Biochemist: The target is prefoldin subunit 1 from Diptera, and the site lies on its helices. The binder is a nanobody, numbered sequentially rather than by an antibody scheme.

Target: MAQMDMELKKAFTEMQINKLETTKKINMIDMKCDMVKTGKQKYTLTEKSTSNLTDDTRVYMSVGRMFLLTDLDNMRSELKSKQDKCDKAIELLEKKKEFLQKSLKDQEDGLRELVQQRKEADVPAK

Starting nanobody: QVQLQESGGGLVQPGSSLRLSCAASGFVFSILYMAWVRQAPGKGPEWVSSINGNGKETWYATSVKGRFSISRDNPSKTLYLQMNSLRPEDSAVYYCARVMTMPYDDGISYRGQGTQVTVSS

Co-folded model of the target and the binder:
């Protein structure tokens, strides 16, 4: 049995498994992205809800498992920082998803091309 | 059966260059994305670089971008990593890997035994 034919059969099997695993990863990425978007919405709404508070309002900010008394400007700065971190996380998740879709498509197309070349090689190459 | 064999490591001075090679067999090399991953003692694996099947698209970790260059030669089933301007923090065991799904972290399915790169004065 030719070495290339055995490798093509193995590559086909691995590609089917890889497609299933990749689809699961894409679904997980979509779920993580939705969770981050929901979290960002909470920070945005909290920030907006403070627009009606006076400058002398006492606020507490979560620091780990504790709450610290802080001023309103510090709280708004932290909320903005958390929103920016959410934006970066969403961008990274979208890039990971795009890469997975591209790499799966590229590898499937590459395998199809090799199979087609095998069929055309029924006539010996020059 | 899949085999990956890295070579080209060694002990070098800071600022030096090294070229790593990876010989592949047992799979259709030309369609798979390939990667280099490194692991320093006491640290987890760190993705370094990836390359697509035809070699026209490449990706690099921020820590090595501009200094390292990945390439492949599909007829000879060989993956390369050209490492320039080496720093002590580049010291690690370097592994060649097949990338089945991603260039960054979770998609690495197989790797070889590795080749040691040590950068010290």
């Amino acid at each position: 049995m030719a070495q290339m034919d055995m490798e093509l059969k193995k590559a086909f099997t691995e590609m089917q498994i890889n497609k299933l695993e990749t689809t699961k990863k894409i679904n997980m990425i979509d779920m993580k992205c939705d969770m981050v978007k929901t979290g960002k919405q909470k920070y945005t709404l909290t920030e907006k809800s403070t627009s009606n508070l006076t400058d002398d309002t006492r606020v507490y900010m979560s620091v780990g498992r504790m709450f610290l008394l802080t001023d309103l400007d510090n709280m708004r700065s932290e909320l903005k920082s958390k929103q920016d971190k959410c934006d970066k996380a969403i961008e990274l998740l979208e890039k990971k998803k795009e890469f997975l879709q591209k790499s799966l498509k590229d590898q499937e197309d590459g395998l199809r091309e090799l199979v087609q070349q095998r069929k055309e090689a029924d006539v010996p190459a020059k | 059966q899949v085999q990956l064999q890295e070579s080209g490591g060694g002990l070098v001075q800071p600022g030096s260059s090294l070229r790593l090679s990876c010989a592949a067999s047992g799979f259709v090399f030309s369609i798979l994305y390939m990667a280099w991953v490194r692991q320093a003692p006491g640290k987890g694996p760190e993705w370094v670089s990836s390359i697509n099947g035809n070699g026209k698209e490449t990706w690099y970790a921020t820590s090595v971008k501009g200094r390292f260059s990945i390439s492949r030669d599909n007829p000879s089933k060989t993956l390369y990593l050209q490492m320039n301007s080496l720093r002590p923090e580049d010291s690690a065991v370097y592994y060649c890997a097949r990338v089945m799904t991603m260039p960054y972290d979770d998609g690495i399915s197989y790797r070889g035994q590795g080749t040691q790169v040590t950068v010290s004065s």

Structural biologist: All structures and outcomes here are computed, so every statement about binding is a prediction.

Biochemist: What does Ile31Met do in CDR1?

Structural biologist: Ile31 rests against target Gly110, Leu111 and Leu114. The modelled interaction gets weaker, with no reliable placement of the nanobody. This hydrophobic patch may prefer a compact, branched side chain.

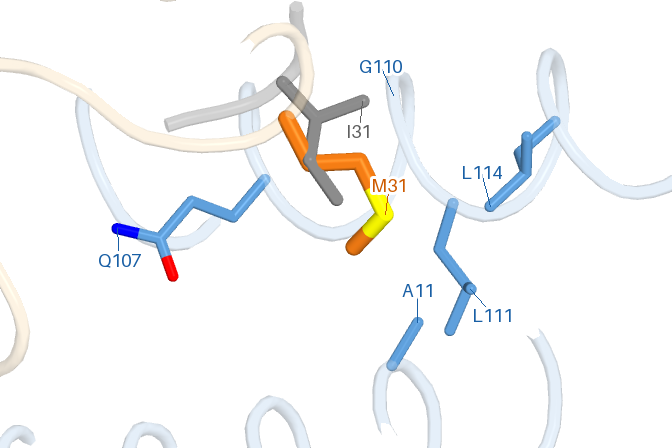
Ile31Met near target Gly110, Leu111 and Leu114, with the old side chain gray, the new one orange and target residues blue. In every panel, a dashed line is a polar contact in that particular model; the text follows the consensus of the predictions, so the two can differ.

Biochemist: And Leu32Gln with Thr101His?

Structural biologist: Leu32 packs against target Gln107, while Thr101 in CDR3 grazes several target residues, including Asn18. The score hardly moves. Gln32 and His101 only brush Gln107 and Asn18, respectively, suggesting neither position contributes much.

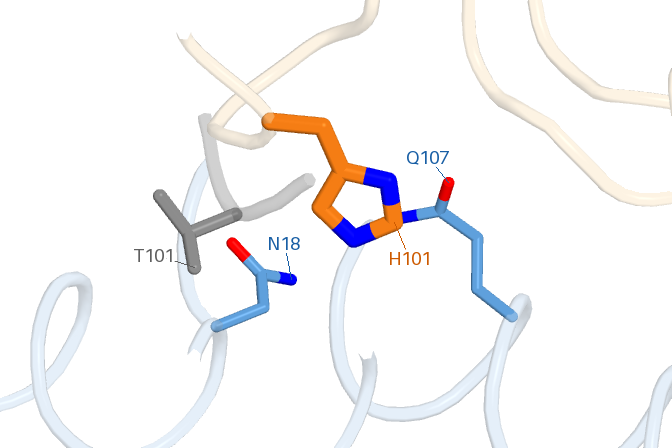
Thr101His near target Asn18 and Gln107, with the old binder overlaid on the new pose.

Biochemist: What about Arg98Tyr in CDR3?

Structural biologist: Arg98 forms a salt bridge with target Glu14. This candidate is inferior by the score, and its pose is uncertain. Neutral tyrosine probably cannot replace the charge pairing.

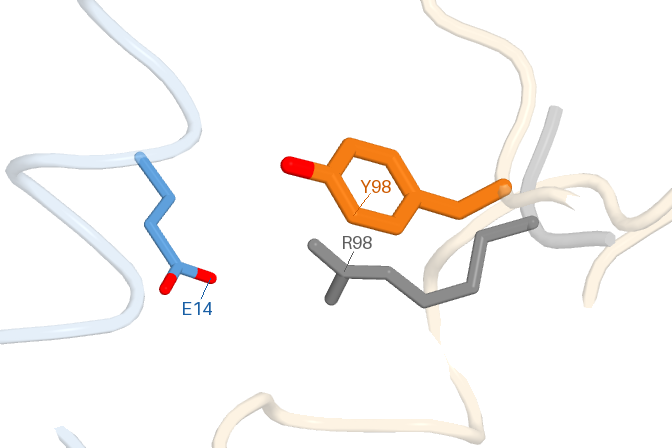
Arg98Tyr beside target Glu14.

Biochemist: And Tyr33Asp in CDR1?

Structural biologist: Tyr33 contacts target Phe99, Ser103, Asp106 and Gln107, hydrogen bonding to Asp106. The modelled interaction gets much weaker, leaving no dependable pose. Aspartate likely sacrifices the ring's packing and repels that target carboxylate.

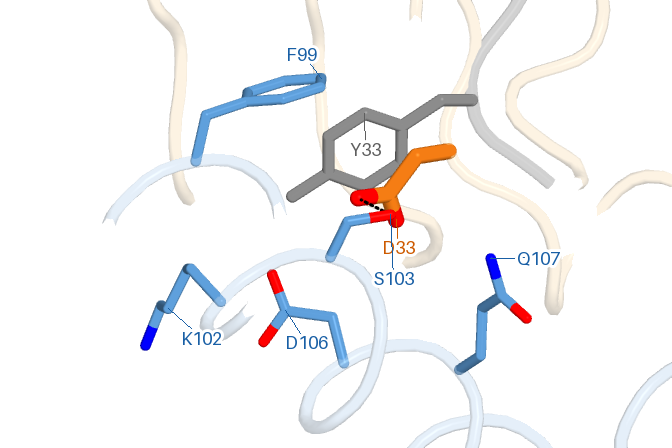
Tyr33Asp among target Phe99, Ser103, Asp106 and Gln107.

Biochemist: How does Met100Asn fare in CDR3?

Structural biologist: Met100 lies against target Glu14 and Asn18. The modelled interaction gets stronger, making this the running best. In a shifted pose, Asn100 hydrogen bonds to Asn18, and the loop's backbone to target Lys25. A short polar residue seems to suit these polar neighbours.

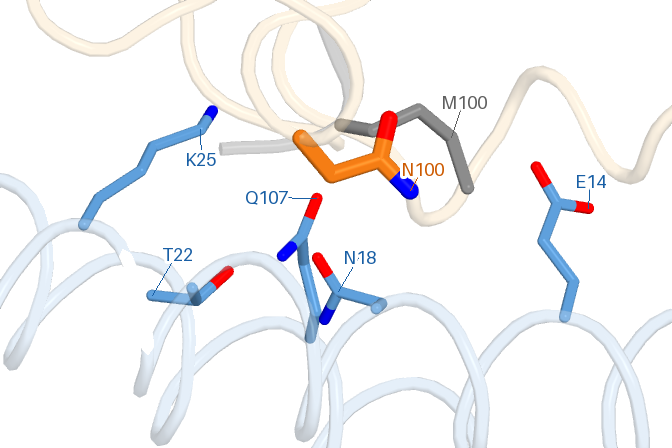
Met100Asn near target Glu14, Asn18 and Lys25.

Biochemist: Keeping Asn100, what about Phe27Tyr with Ile31Arg?

Structural biologist: Phe27 in CDR1 grazes target Glu14, and Ile31 now meets target Met15, Gly110 and Leu111. By the score, the pair is far inferior, with no trustworthy pose. Charge in a hydrophobic patch is a plausible cause, though either edit could contribute.

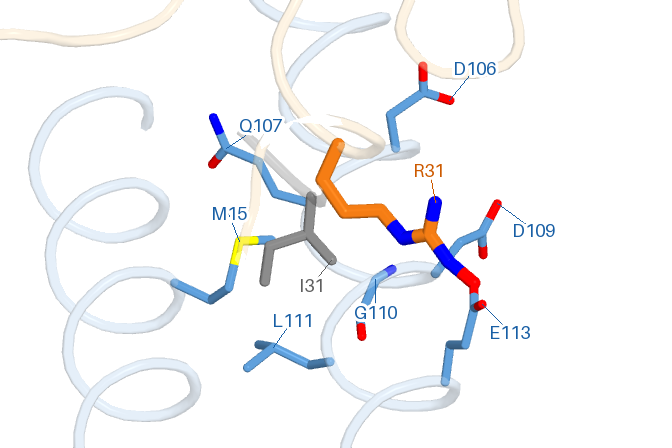
Ile31Arg near target Met15, Gly110 and Leu111.

Biochemist: And Ile31Val with Ser50Asp?

Structural biologist: Ile31 occupies that same patch, and Ser50 in CDR2 touches target Phe99. The modelled interaction stays about level, so neither edit is kept. Val31 still packs into the patch and Asp50 against Phe99, perhaps explaining the tolerance despite a shifted pose.

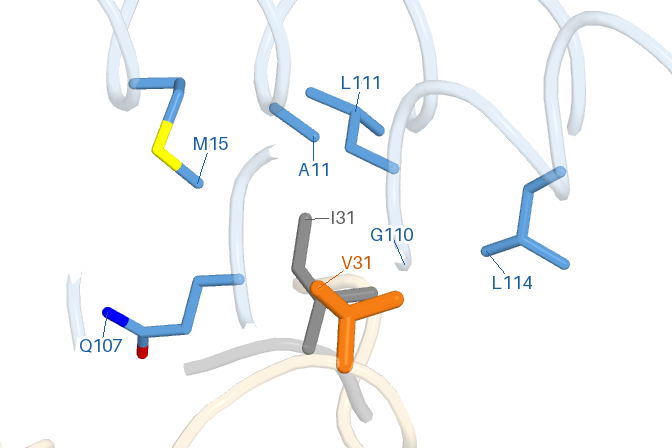
Ile31Val near target Gln107, Gly110, Leu111 and Leu114.

Biochemist: What if Ile31Val comes with Leu32Tyr?

Structural biologist: Next to Ile31 and its patch, Leu32 contacts target Glu14 and Gln107. Here the modelled interaction weakens. Tyr32 hydrogen bonds to Glu14, but the pose moves and binder Tyr33 loses Gln107. The larger ring may displace the loop, although its effect is not isolated.

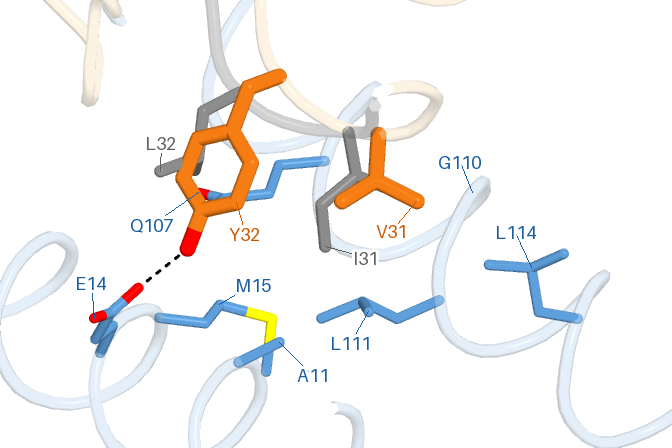
Ile31Val and Leu32Tyr near target Glu14, Gln107 and Leu111.

Biochemist: What does Gly53Asn do in CDR2?

Structural biologist: Gly53 has no consistent partner. The candidate is superior by the score and becomes the running best. Asn53 hydrogen bonds to the backbone of target Asp106, probably adding an anchor beyond glycine's reach. Binder Tyr33 also gains a hydrogen bond to target Lys102 while losing Gln107.

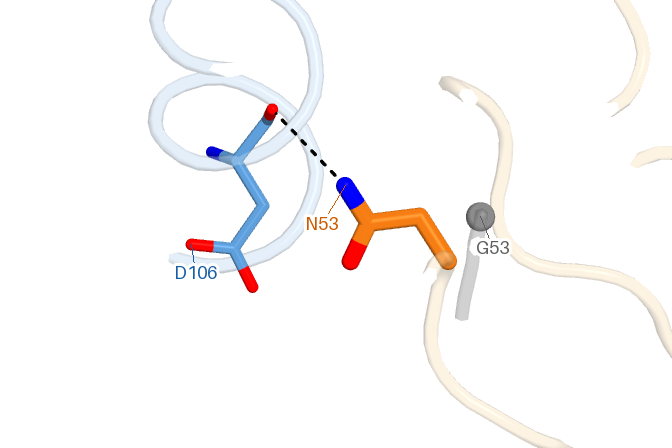
Gly53Asn beside target Asp106.

Biochemist: With Asn53 carried forward, how about Val28Trp?

Structural biologist: Val28 in CDR1 sits against target Glu7 and Ala11. A weaker modelled interaction follows. Tryptophan reaches target Ala11, Leu114 and Arg118, but binder Ser50 loses target Phe99, so its bulk may disturb packing elsewhere.

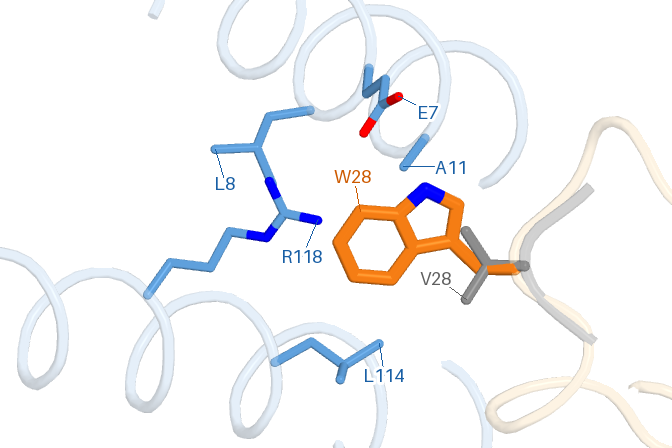
Val28Trp near target Glu7, Ala11, Leu114 and Arg118.

Biochemist: And Met102Tyr in CDR3?

Structural biologist: Met102 only skims target Lys25. The score is essentially unchanged, and methionine stays. Tyrosine lies against target Ile17 and Glu21, apparently without net benefit.

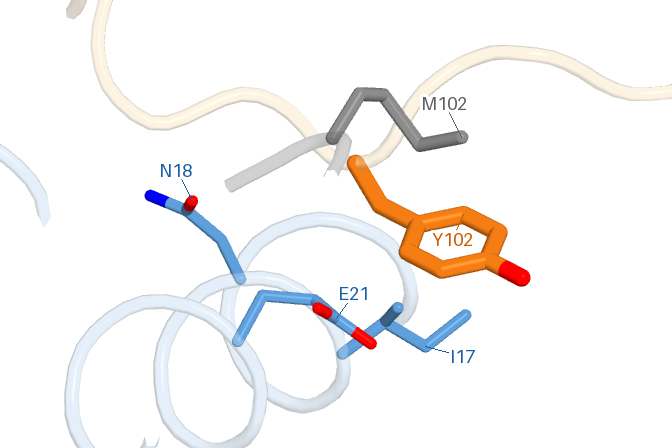
Met102Tyr near target Ile17 and Glu21, with the old binder overlaid on the new pose.

Biochemist: What about Asn100Asp with Asp106Trp, both in CDR3?

Structural biologist: Asn100 now lightly touches target Asn18 and Lys25, while binder Asp106 forms a salt bridge with target Lys96. The modelled interaction strengthens, and both edits join the running best. Trp106 packs against target Lys96 and Phe99, and binder Tyr104 gains contacts with target Lys25, Met28 and Lys96. Asp100 meets Asn18 but sits near the like charge of target Glu14. Added packing may outweigh that repulsion and the lost bridge, but neither edit can be credited alone.

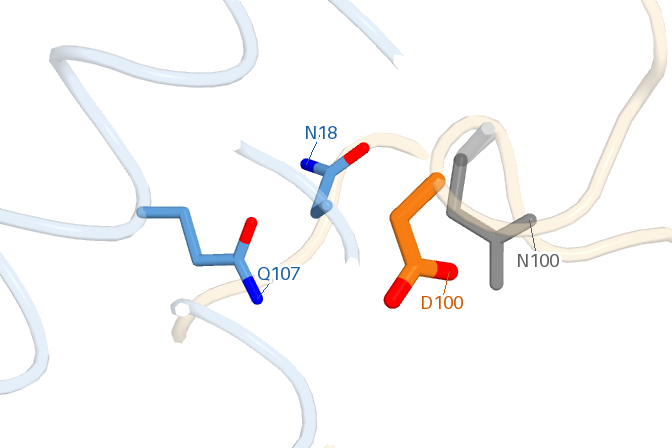
Asn100Asp near target Asn18 and Gln107.

Biochemist: How do Asn53Gly and Tyr104Phe fare together?

Structural biologist: Asn53 bonds to the backbone of target Asp106, and Tyr104 leans on target Lys25 and Met28. This candidate is far inferior by the score. Glycine loses the bond, while Phe104 contacts target Lys25, Ile29 and Lys96. Both the missing amide and the missing hydroxyl may matter.

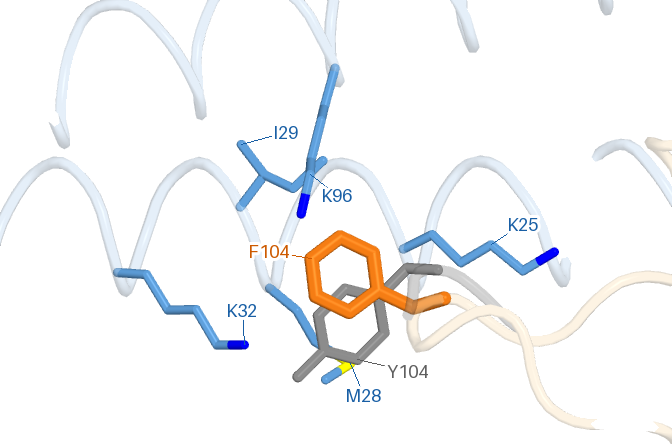
Tyr104Phe near target Lys25, Met28, Ile29 and Lys96.

Biochemist: And Asn53Gly with Ile31Val?

Structural biologist: Asn53 makes that same bond, and Ile31 touches target Gln107, Gly110, Leu111 and Leu114. The modelled interaction gets weaker. Valine misses Leu114, and glycine has no lasting contact. Since valine is tolerated in another pairing, the lost hydrogen bond is the likelier cause.

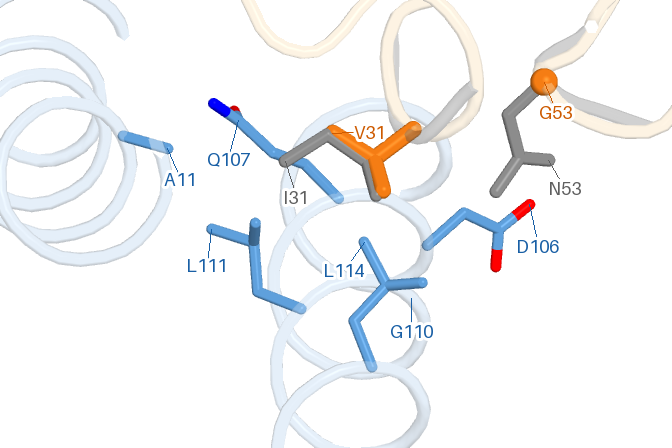
Ile31Val and Asn53Gly near target Asp106, Leu111 and Leu114.

Biochemist: What about Tyr33Glu with Asp100Trp?

Structural biologist: Tyr33 packs against target Phe99 and Ser103 and hydrogen bonds to target Lys102 and Asp106, while Asp100 touches target Asn18. The modelled interaction is much weaker, and the pose is unresolved. Again an acid replaces the ring near a target carboxylate, though tryptophan's bulk could also hurt.

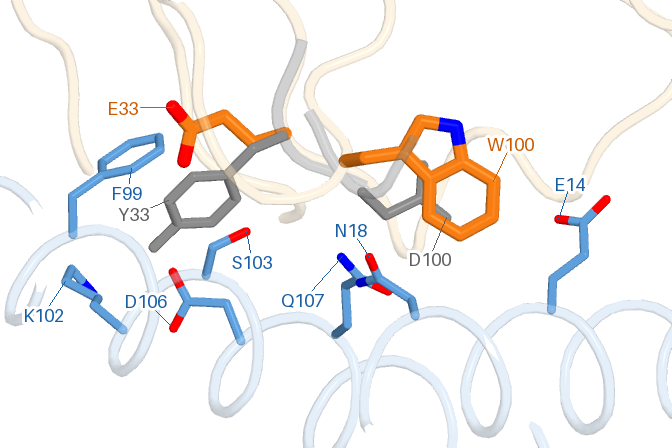
Tyr33Glu and Asp100Trp near target Asn18, Phe99, Lys102 and Asp106.

Biochemist: And Leu32Trp with Ser50Gly?

Structural biologist: Leu32 meets target Gln107, and Ser50 target Phe99. The score ranks this pair as inferior. Trp32 adds target Glu14 and Asn18, but the pose shifts, and binder Gly50 and Val99 both lack contact with Phe99. Crowding, lost packing or both could be responsible.

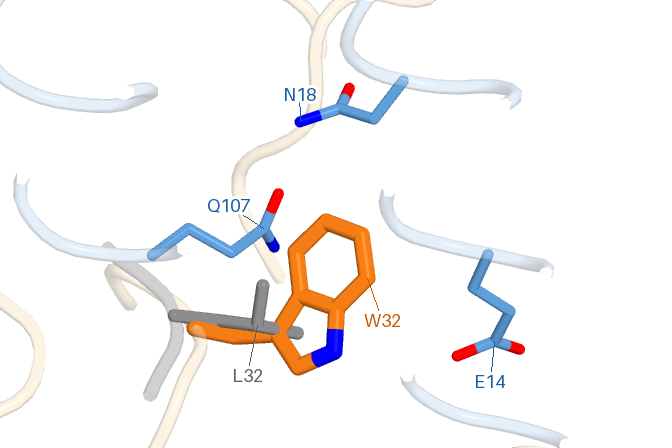
Leu32Trp near target Glu14, Asn18 and Gln107.

Biochemist: What does Glu57Leu do in CDR2?

Structural biologist: Glu57 forms a salt bridge with target Lys102. The modelled interaction holds roughly steady, so the running best stands. Leucine scarcely reaches the lysine, suggesting this bridge adds little.

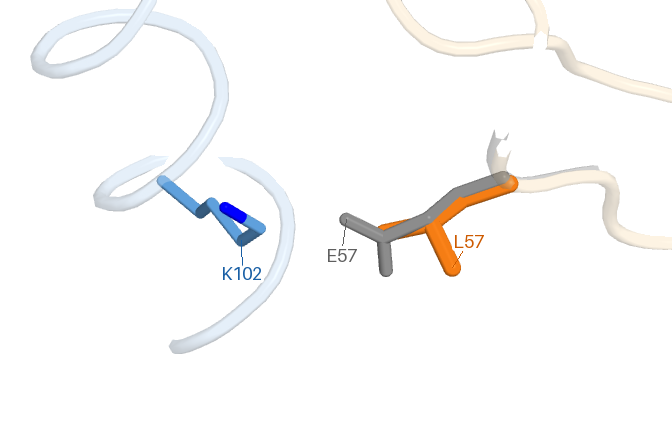
Glu57Leu beside target Lys102.

Biochemist: Which candidate ranks highest overall?

Structural biologist: The one carrying Gly53Asn, Met100Asp and Asp106Trp relative to the start. It is far superior to the start by the score, with a confidently predicted interface.

Final nanobody: QVQLQESGGGLVQPGSSLRLSCAASGFVFSILYMAWVRQAPGKGPEWVSSINNNGKETWYATSVKGRFSISRDNPSKTLYLQMNSLRPEDSAVYYCARVDTMPYDWGISYRGQGTQVTVSS

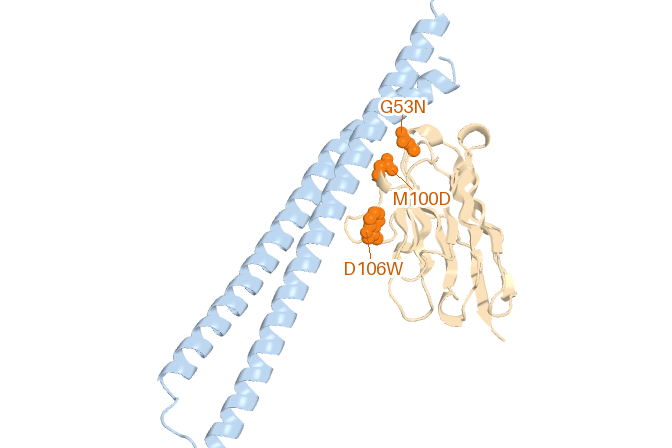
The final complex, with the target pale blue, the binder pale orange and side chains differing from the start as orange spheres.

Biochemist: So what does this target want from a binder?

Structural biologist: The predictions favor a branched hydrophobic residue at binder position 31 against target Leu111, tyrosine at 33 by target Phe99 and Asp106, asparagine at 53 for the backbone hydrogen bond, and arginine at 98 facing target Glu14. In CDR3, they also favor a short polar residue at 100 combined with Tyr104 and Trp106. They disfavor methionine at 31 and tryptophan at 28 and, judging from paired edits, arginine at 31 and large rings at 32. Above all, they argue against an acid at 33.